# Designing a minibinder against peptide-methionine (S)-S-oxide reductase

The target is a bacterial peptide-methionine (S)-S-oxide reductase.

Target sequence: MAKVGFGGGCHWCTEGVFQALRGVTQVDQGFLQSMAPADTWAEGVIVTFDPTVIGLTTLSEVHLRTHSATRARSLQSKYRSAIYIFEESQRHEAEQAVARLGEESSETVHTLVLSFAGFKASDARYQNYYRTDPSRPFCQRYIDPKLAYIRQHYSAFALPR

Starting binder: QSADEIFEKFKEIFKEYAKKYKIDEEEAVSFFRTFIEEHADDLSDEALDEFIELFLSLAKELGISKEDLKEIKKDLKELKKEIKEALKQ

Folding the sequences together gives this model.
Amino acid sequence: MAKVGFGGGCHWCTEGVFQALRGVTQVDQGFLQSMAPADTWAEGVIVTFDPTVIGLTTLSEVHLRTHSATRARSLQSKYRSAIYIFEESQRHEAEQAVARLGEESSETVHTLVLSFAGFKASDARYQNYYRTDPSRPFCQRYIDPKLAYIRQHYSAFALPR
Amino acid sequence: QSADEIFEKFKEIFKEYAKKYKIDEEEAVSFFRTFIEEHADDLSDEALDEFIELFLSLAKELGISKEDLKEIKKDLKELKKEIKEALKQ
């Protein structure tokens, strides 16, 4: 099992996205930090995954294509767009995913590749936000379209709903 | 004004609405935050009206009274005016 962190946008959306992928075995919803100067707490998730089933490139692409990766944000934003690596061996692959999206979109991708430095969990009542009640207006408006995108473009990894 | 500035300027008003109508505060704020993030480049009348209807849908699903839904709609329409005015500056 390997780990990687993702931030950018609401962590309820990010949780729902990664919980829908085959090979993801755990999603921890909360707040992430890197080393200074990116040591402020920002919304995100830690994804635990089986790299023989789903790879870091695919996870990174899914994240980049399911949040506003081309919006500039301050480094200290609560919505910092980032891929948080747990091992330096992950850095090149994450950076390549960011570079490829920039090339394909012809826009600047502002998602950072940062070292993981800390995590704190969200309040327990917000864990598994989508799975607890997918009929909520938030889930239908902001999460369901991302899951439809996964079923269309990442069908090999899309879990049944 | 940037999307982050609009969110920060008006998020406390959303927390107050949530408290007034017994809507979960974090859920209300996350609705507003996600709306601002989705529409950061164009906070149009149409986008703001869509948000108003989505927030009313949340309140209705939570069992909020018809009388309170009318009051929330009035509050949100006033908030829409204030957001549009802030965007002009």
């Amino acid at each position: 099992m390997a780990k990687v962190g993702f931030g950018g946008g609401c962590h309820w959306c990010t949780e729902g996205v990664f919980q829908a992928l085959r090979g993801v075995t755990q999603v921890d919803q909360g707040f992430l930090q890197s080393m200074a100067p990116a040591d402020t707490w920002a919304e995100g998730v830690i994804v635990t995954f089986d790299p023989t089933v789903i790879g870091l490139t695919t996870l990174s692409e899914v994240h980049l294509r399911t949040h506003s990766a081309t919006r500039a944000r301050s480094l200290q934003s609560k919505y910092r767009s980032a891929i948080y690596i747990f091992e330096e061996s992950q850095r090149h692959e994450a950076e390549q995913a960011v570079a490829r999206l920039g090339e394909e979109s012809s826009e600047t991708v502002h998602t950072l590749v940062l070292s993981f430095a800390g995590f704190k969990a969200s309040d327990a009542r917000y864990q598994n936000y989508y799975r607890t009640d997918p009929s909520r207006p938030f889930c239908q408006r902001y999460i369901d379209p991302k899951l439809a995108y996964i079923r269309q473009h990442y069908s090999a990894f899309a879990l049944p709903r | 004004q940037s999307a982050d500035e609009i969110f920060e300027k008006f998020k406390e008003i959303f927390k107050e609405y949530a408290k007034k109508y017994k809507i979960d505060e974090e859920e209300a704020v996350s609705f507003f935050r996600t709306f601002i993030e989705e529409h950061a480049d164009d906070l149009s009348d149409e986008a703001l009206d869509e948000f108003i209807e989505l927030f009313l849908s949340l309140a209705k699903e939570l069992g909020i009274s018809k009388e309170d839904l009318k009051e929330i709609k009035k509050d949100l329409k006033e908030l829409k005016k204030e957001i549009k005015e802030a965007l002009k500056q």

All structures and binding outcomes here are computational predictions, and none has been measured.

## Helix 2 and the target's arginines

Mutant 1 applies p.Phe7Ile, p.Arg33Trp and p.Glu37Tyr to the starting binder, the initial reference. Phe7 in helix 1 grazes target Tyr79. In helix 2, Arg33 pairs with target Glu43 and rests on Tyr79, while Glu37 pairs with target Arg71 and Arg73. The mutant is far inferior by the score and cannot be placed reliably on the target. Lost charge pairing is a plausible cause.

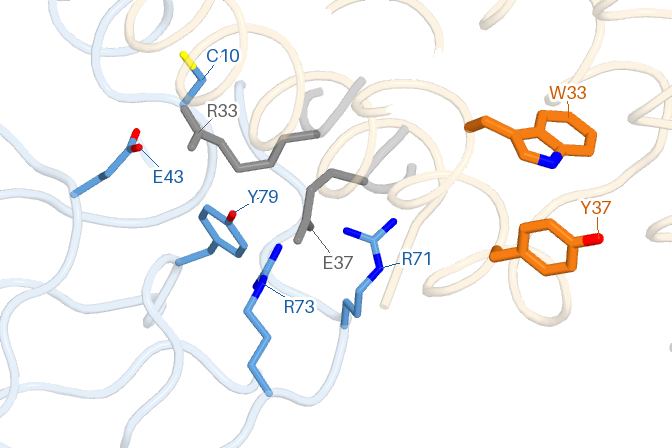
Changes p.Glu37Tyr and p.Arg33Trp are laid onto the earlier pose, with old side chains gray, new ones orange, and target residues including Glu43, Arg71 and Arg73 blue. Throughout, dashed lines are the polar contacts of just the one model drawn; a bond that most other predictions lack is treated as absent in the text.

Mutant 2 combines p.Thr34Tyr, p.Phe35Leu and p.Glu37Asp in helix 2. Thr34 lies against target Phe138 and Tyr142, Phe35 brushes Tyr142, and Glu37 engages the arginines. Predicted binding diminishes sharply. Tyr34 meets target Gly9, Cys10 and Tyr79 instead, and Asp37 loses the salt bridge to Arg71. The binder shifts, perhaps to accommodate the bulky tyrosine.

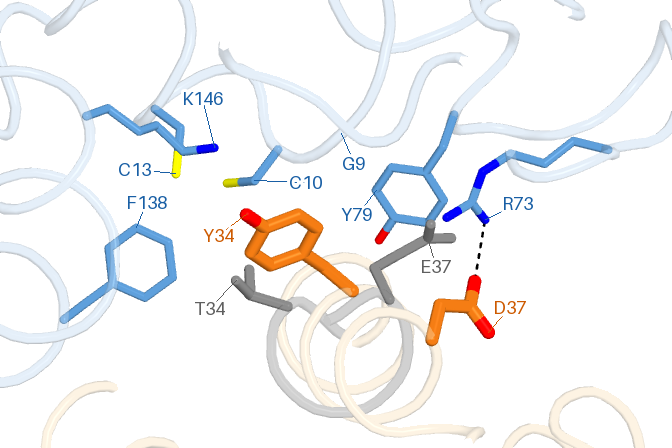
Changes p.Thr34Tyr and p.Glu37Asp appear with target Cys10, Arg73, Tyr79 and Phe138.

Mutant 3 carries p.Glu61Asp, shortening a helix 3 residue that skims target Ser135, Arg136 and Pro137. It is inferior by the score. Asp61 gains a salt bridge to target Arg136, but the binder moves and its Phe31 leaves target Pro137. The new pairing may cost packing elsewhere.

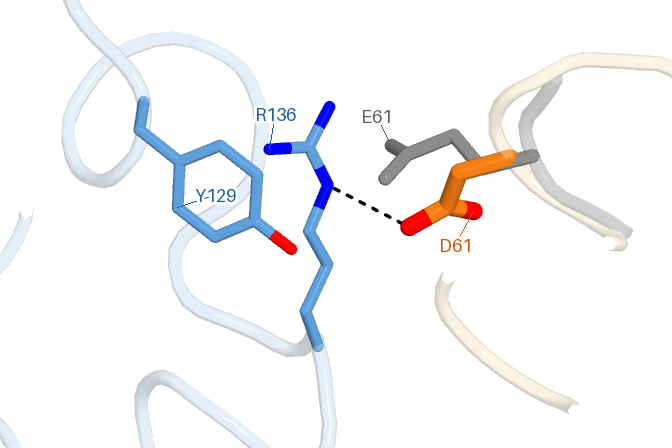
Change p.Glu61Asp appears with target Tyr129 and Arg136, the old binder laid onto the new pose.

Mutant 4 introduces p.Glu37Asp, p.Glu38Asp and p.Glu53Lys. Glu37 pairs with target Arg71 and Arg73, Glu38 rests on target Tyr142, and Glu53 in helix 3 has no lasting partner. The set is predicted to boost binding and becomes the reference. Asp37 keeps its salt bridges and adds target Tyr79, Asp38 pairs with target Arg141, and Lys53 stays free. Shorter acids may fit this basic patch better, although no change is isolated.

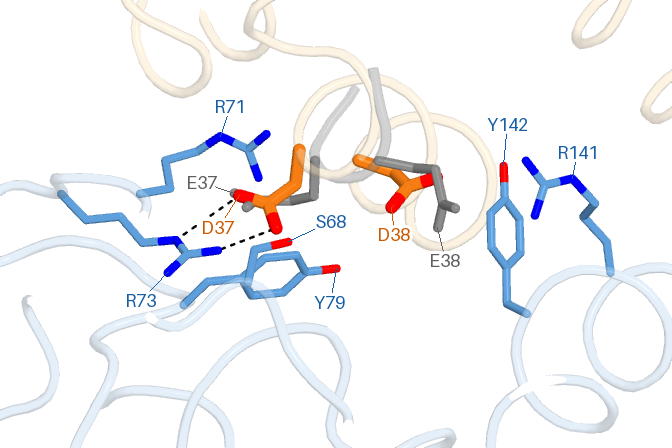
Changes p.Glu37Asp and p.Glu38Asp appear with target Arg71, Arg73 and Arg141.

## Helix 3 and the target's aromatic surface

Mutant 5 adds p.His39Asp in helix 2, with p.Leu58Phe and p.Leu62Glu in helix 3. His39 grazes target Arg141, Leu58 grazes target Pro137, and Leu62 is unengaged. Superior by the score, this becomes the reference. In a shifted pose, Asp39 bonds with target Arg141 and Tyr142, Phe58 lies against Trp12 and Tyr126, and Glu62 bonds with Arg125 and Tyr126. Matching acids to arginines and a ring to aromatic neighbours probably helps.

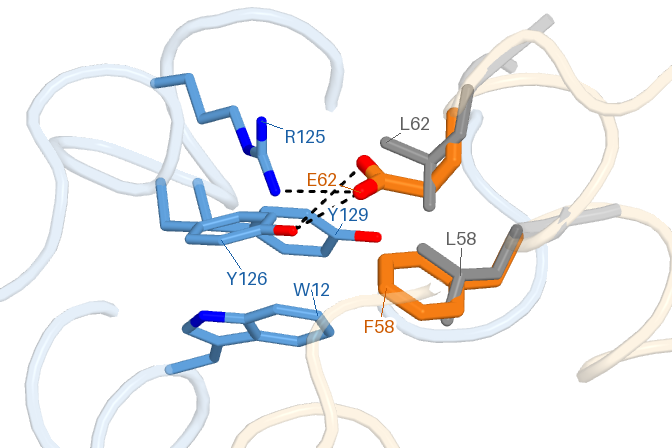
Changes p.Leu58Phe and p.Leu62Glu appear with target Trp12, Arg125 and Tyr126, the old binder laid onto the new pose.

Mutant 6 makes p.Asp24Tyr and p.Ala40Leu in loops, and p.Leu54Phe in helix 3. On the target, Asp24 engages Arg125 and Tyr126, Ala40 brushes Arg71, and Leu54 nestles against Pro137, Arg141 and Tyr142. The changes are predicted to diminish binding greatly. Leu40 and Phe54 keep the same neighbours, while Tyr24 trades the Arg125 salt bridge for a hydrogen bond to target Asp123. Lost charge or added bulk could be responsible.

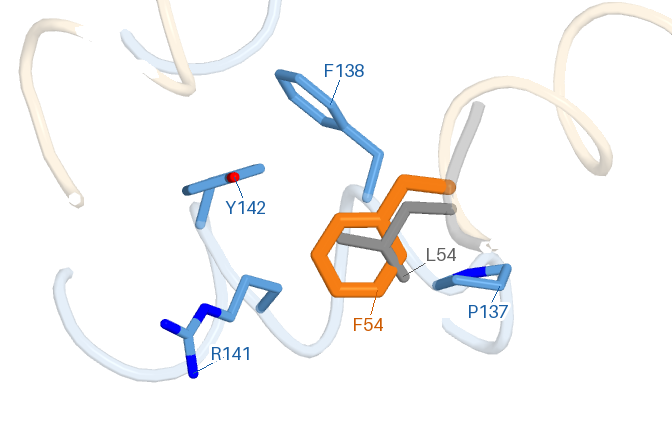
Change p.Leu54Phe appears with target Pro137, Phe138, Arg141 and Tyr142.

Mutant 7 replaces the same leucine alone, through p.Leu54Glu. By the score, it is inferior. Glu54 touches only target Arg141, without a salt bridge, and the pose moves. Losing nonpolar contact with target Pro137 may explain the decline.

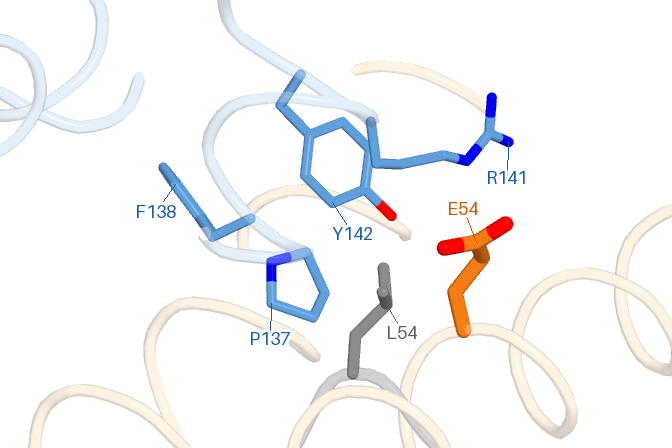
Change p.Leu54Glu appears with target Pro137, Arg141 and Tyr142.

## The centre and edges of the interface

Mutant 8 carries p.Ser30His in helix 2, where serine touches target Cys10 and hydrogen-bonds to Glu43 and Tyr79. The change is predicted to boost binding and enters the reference. His30 keeps target Cys10 and Glu43 and reaches Trp12, while binder Asp24 and Glu27 regain hydrogen bonds to target Tyr126 and Tyr129. In this setting, the imidazole seems to add packing while preserving polar bonding.

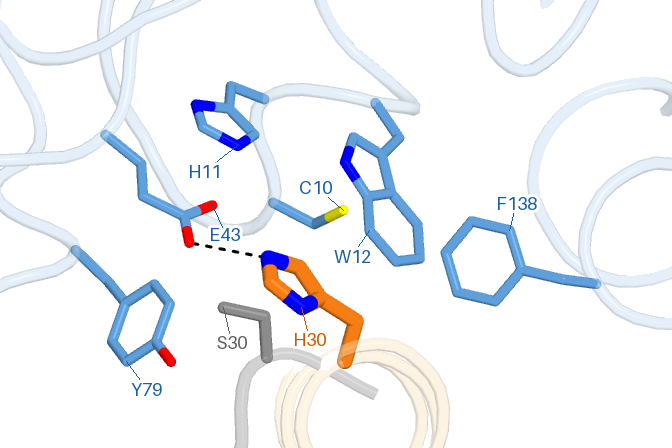
Change p.Ser30His appears with target Cys10, Trp12, Glu43 and Tyr79.

Mutant 9 combines p.Phe10Tyr, p.His30Ser and p.Ser57Asp. Phe10 in helix 1 is unengaged, His30 contacts target Cys10, Trp12 and Glu43, and Ser57 in helix 3 skims Pro137. The result is inferior by the score. Tyr10 stays free, Ser30 bonds to target Glu43 and Tyr79 but misses Trp12, and Asp57 presses on Pro137. Removing the imidazole or placing charge against proline may be costly.

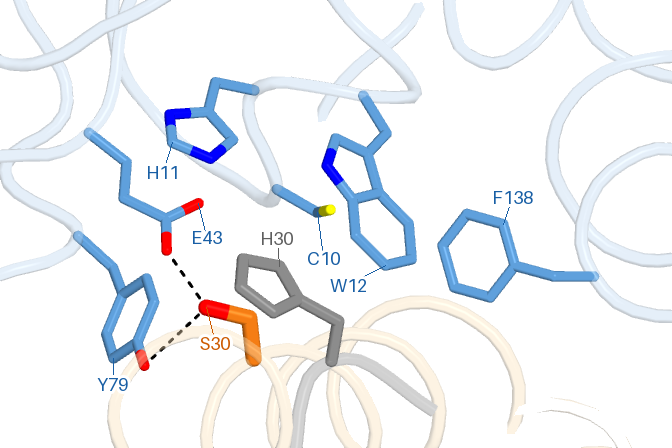
Change p.His30Ser appears with target Trp12, Glu43 and Tyr79.

Mutant 10 makes p.Ser65Asp at a loop position with no persistent target contact. Predicted binding is essentially unchanged, so the reference stands. Asp65 also finds no partner, which probably explains the indifference.

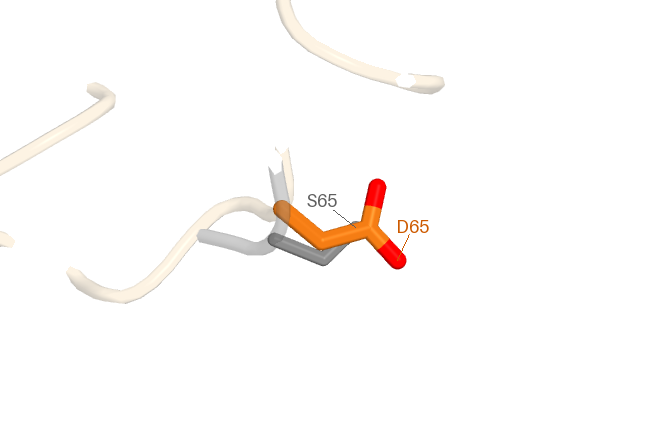
Change p.Ser65Asp appears with no target residue near enough to draw.

Mutant 11 brings together p.Asp4Glu, p.His30Phe and p.Phe51Tyr. Asp4 in helix 1 grazes the target's Arg71 loop, His30 hydrogen-bonds to target Glu43, and Phe51 in helix 3 brushes Tyr142. It proves far inferior by the score. Glu4 loses contact, Tyr51 remains marginal, and Phe30 touches only target Tyr79. Phenylalanine's inability to hydrogen-bond with Glu43 is a likely contributor.

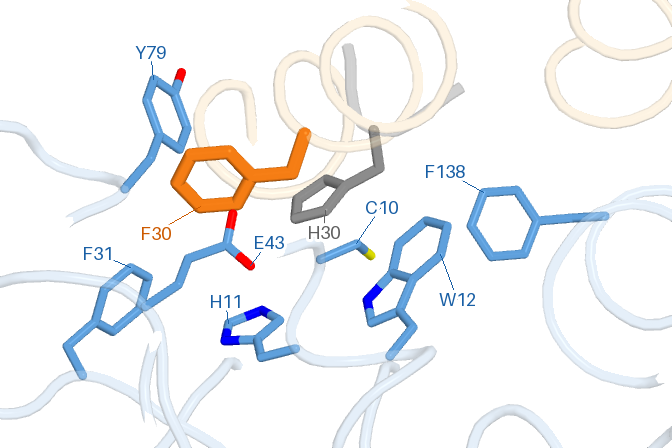
Change p.His30Phe appears with target Cys10, Trp12, Glu43 and Tyr79.

Mutant 12 contains p.Phe7Lys, p.Val29Ile and p.Glu61Asn. Phe7 now rests on target Tyr79, which Val29 in helix 2 grazes, and Glu61 lies against target Pro137. Binding is predicted to diminish steeply. Neither Lys7 nor Ile29 holds Tyr79, whereas Asn61 retains Pro137. Lost aromatic packing may matter, as may the loss of an acid near target Arg136.

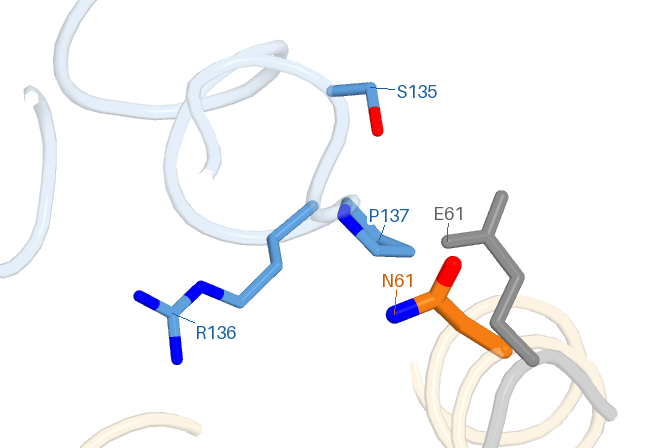
Change p.Glu61Asn appears with target Ser135, Arg136 and Pro137.

Mutant 13 alters helix 2 with p.Glu27Gln, p.Phe31Val and p.Asp39Trp. Glu27 engages target Trp12, Tyr129 and Arg136, binder Phe31 covers target Pro137 and Phe138, and Asp39 bonds with target Arg141 and Tyr142. By the score, the mutant is far inferior. Gln27 and Trp39 forfeit the salt bridges to the arginines, and Val31 reaches only Phe138. Both charge pairing and packing probably suffer.

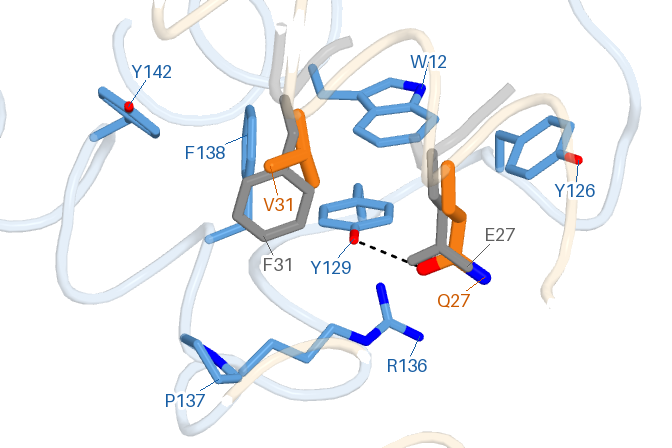
Changes p.Glu27Gln and p.Phe31Val appear with target Trp12, Arg136, Pro137 and Phe138.

Mutant 14 carries p.Ser44Asp, at a loop residue without a stable target partner. Predicted binding diminishes. Asp44 makes no contact either, but binder Asp41 loses its salt bridge to target Arg71, suggesting an indirect effect on the loop.

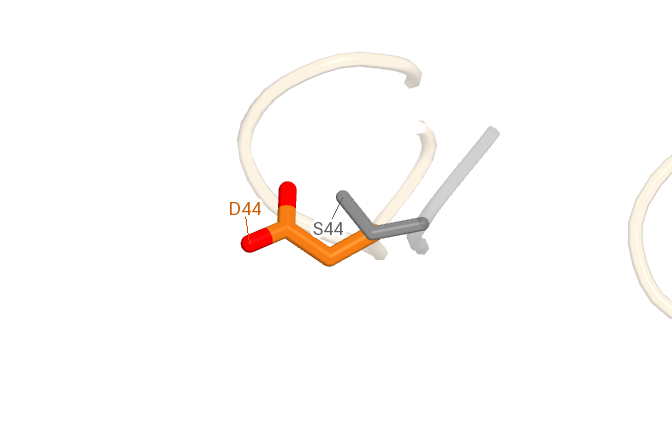
Change p.Ser44Asp appears with no target residue near enough to draw.

## The surfaces around target Tyr79 and Pro137

Mutant 15 joins p.Phe7Tyr, p.His30Ser and p.Asp37Glu. On the target, Phe7 contacts Tyr79, His30 contacts Cys10, Trp12 and Glu43, and Asp37 bonds with Ser68, Arg71 and Arg73. The combination is inferior by the score. Tyr7 only brushes Tyr79, and Ser30 bonds to Glu43 and Tyr79. Glu37 loses the backbone hydrogen bonds and the Arg71 salt bridge, suggesting that the longer acid fits less well.

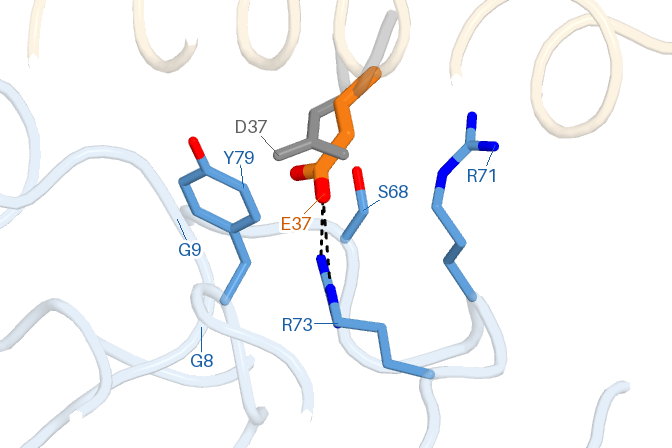
Change p.Asp37Glu appears with target Ser68, Arg71 and Arg73.

Mutant 16 combines p.Asp4Glu, p.His30Ser and p.Leu54Asp. Asp4 skims the target's Arg71 loop, His30 sits against target Cys10, Trp12 and Glu43, and Leu54 against Pro137, Arg141 and Tyr142. It is about level by the score, and the reference stays. Glu4 remains peripheral, Ser30 exchanges target Trp12 for Tyr79, and Asp54 keeps Pro137. Gains and losses may roughly cancel.

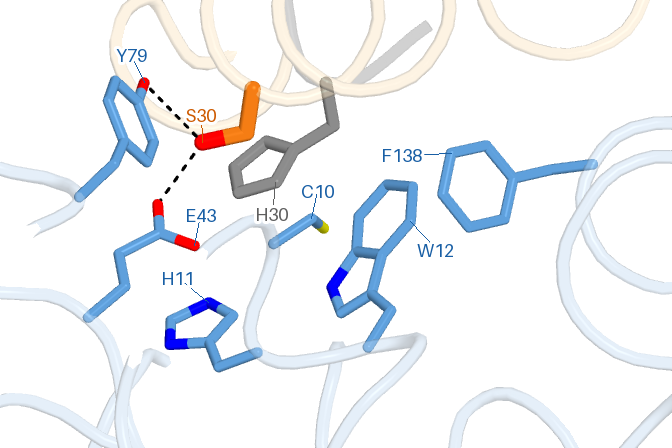
Change p.His30Ser appears with target Cys10, Trp12, Glu43 and Tyr79.

Mutant 17 combines p.His30Ser, p.Leu54Ala and p.Asp75Glu. His30 and Leu54 start with those same partners, and Asp75 in helix 4 has none. The set is predicted to boost binding and becomes the reference. Ser30 touches target Cys10 and bonds to Glu43 and Tyr79, Ala54 lies against target Pro137 and Phe138, and Glu75 stays free. A small nonpolar residue may let helix 3 settle more snugly, although alanine is not tested alone.

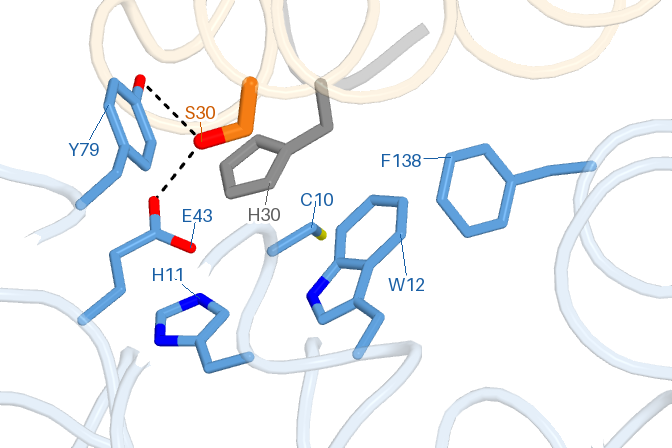
Change p.His30Ser appears with target Cys10, Glu43, Tyr79 and Phe138.

## The whole interface

Mutant 17 is the best design overall, far superior to the start by the score, with a confidently predicted interface. It retains p.Glu37Asp, p.Glu38Asp, p.His39Asp, p.Glu53Lys, p.Leu54Ala, p.Leu58Phe, p.Leu62Glu and p.Asp75Glu.

Final sequence: QSADEIFEKFKEIFKEYAKKYKIDEEEAVSFFRTFIDDDADDLSDEALDEFIKAFLSFAKEEGISKEDLKEIKKELKELKKEIKEALKQ

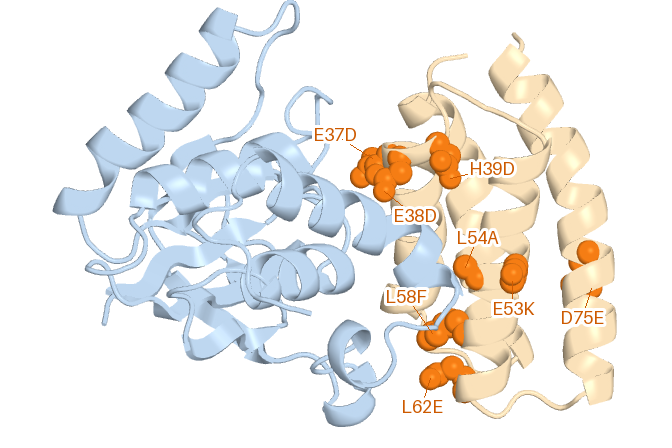
The final complex has the target pale blue and the binder pale orange, with side chains that differ from the start as orange spheres.

The predictions favor acids around a largely nonpolar centre, though most evidence comes from grouped changes. Aspartates at binder positions 37 to 39 meet target Arg71, Arg73, Lys146 and Arg141, while glutamates at 61 and 62 meet Arg136 and Arg125. Phenylalanines at binder positions 7, 31 and 58 cover target Tyr79, Trp12, Phe138 and Tyr126. Position 30 suits serine or histidine, which can hydrogen-bond to target Glu43, and position 54 suits alanine against target Pro137.

The predictions disfavor mutants that put large aromatic side chains at binder positions 33, 34, 37, 39 or 54, remove the acids at 24 or 27, or replace Phe7 or Phe31. Even alone, glutamate at 54 or aspartate at 44 or 61 is predicted to diminish binding, so an acid appears useful only where its position and reach suit the target.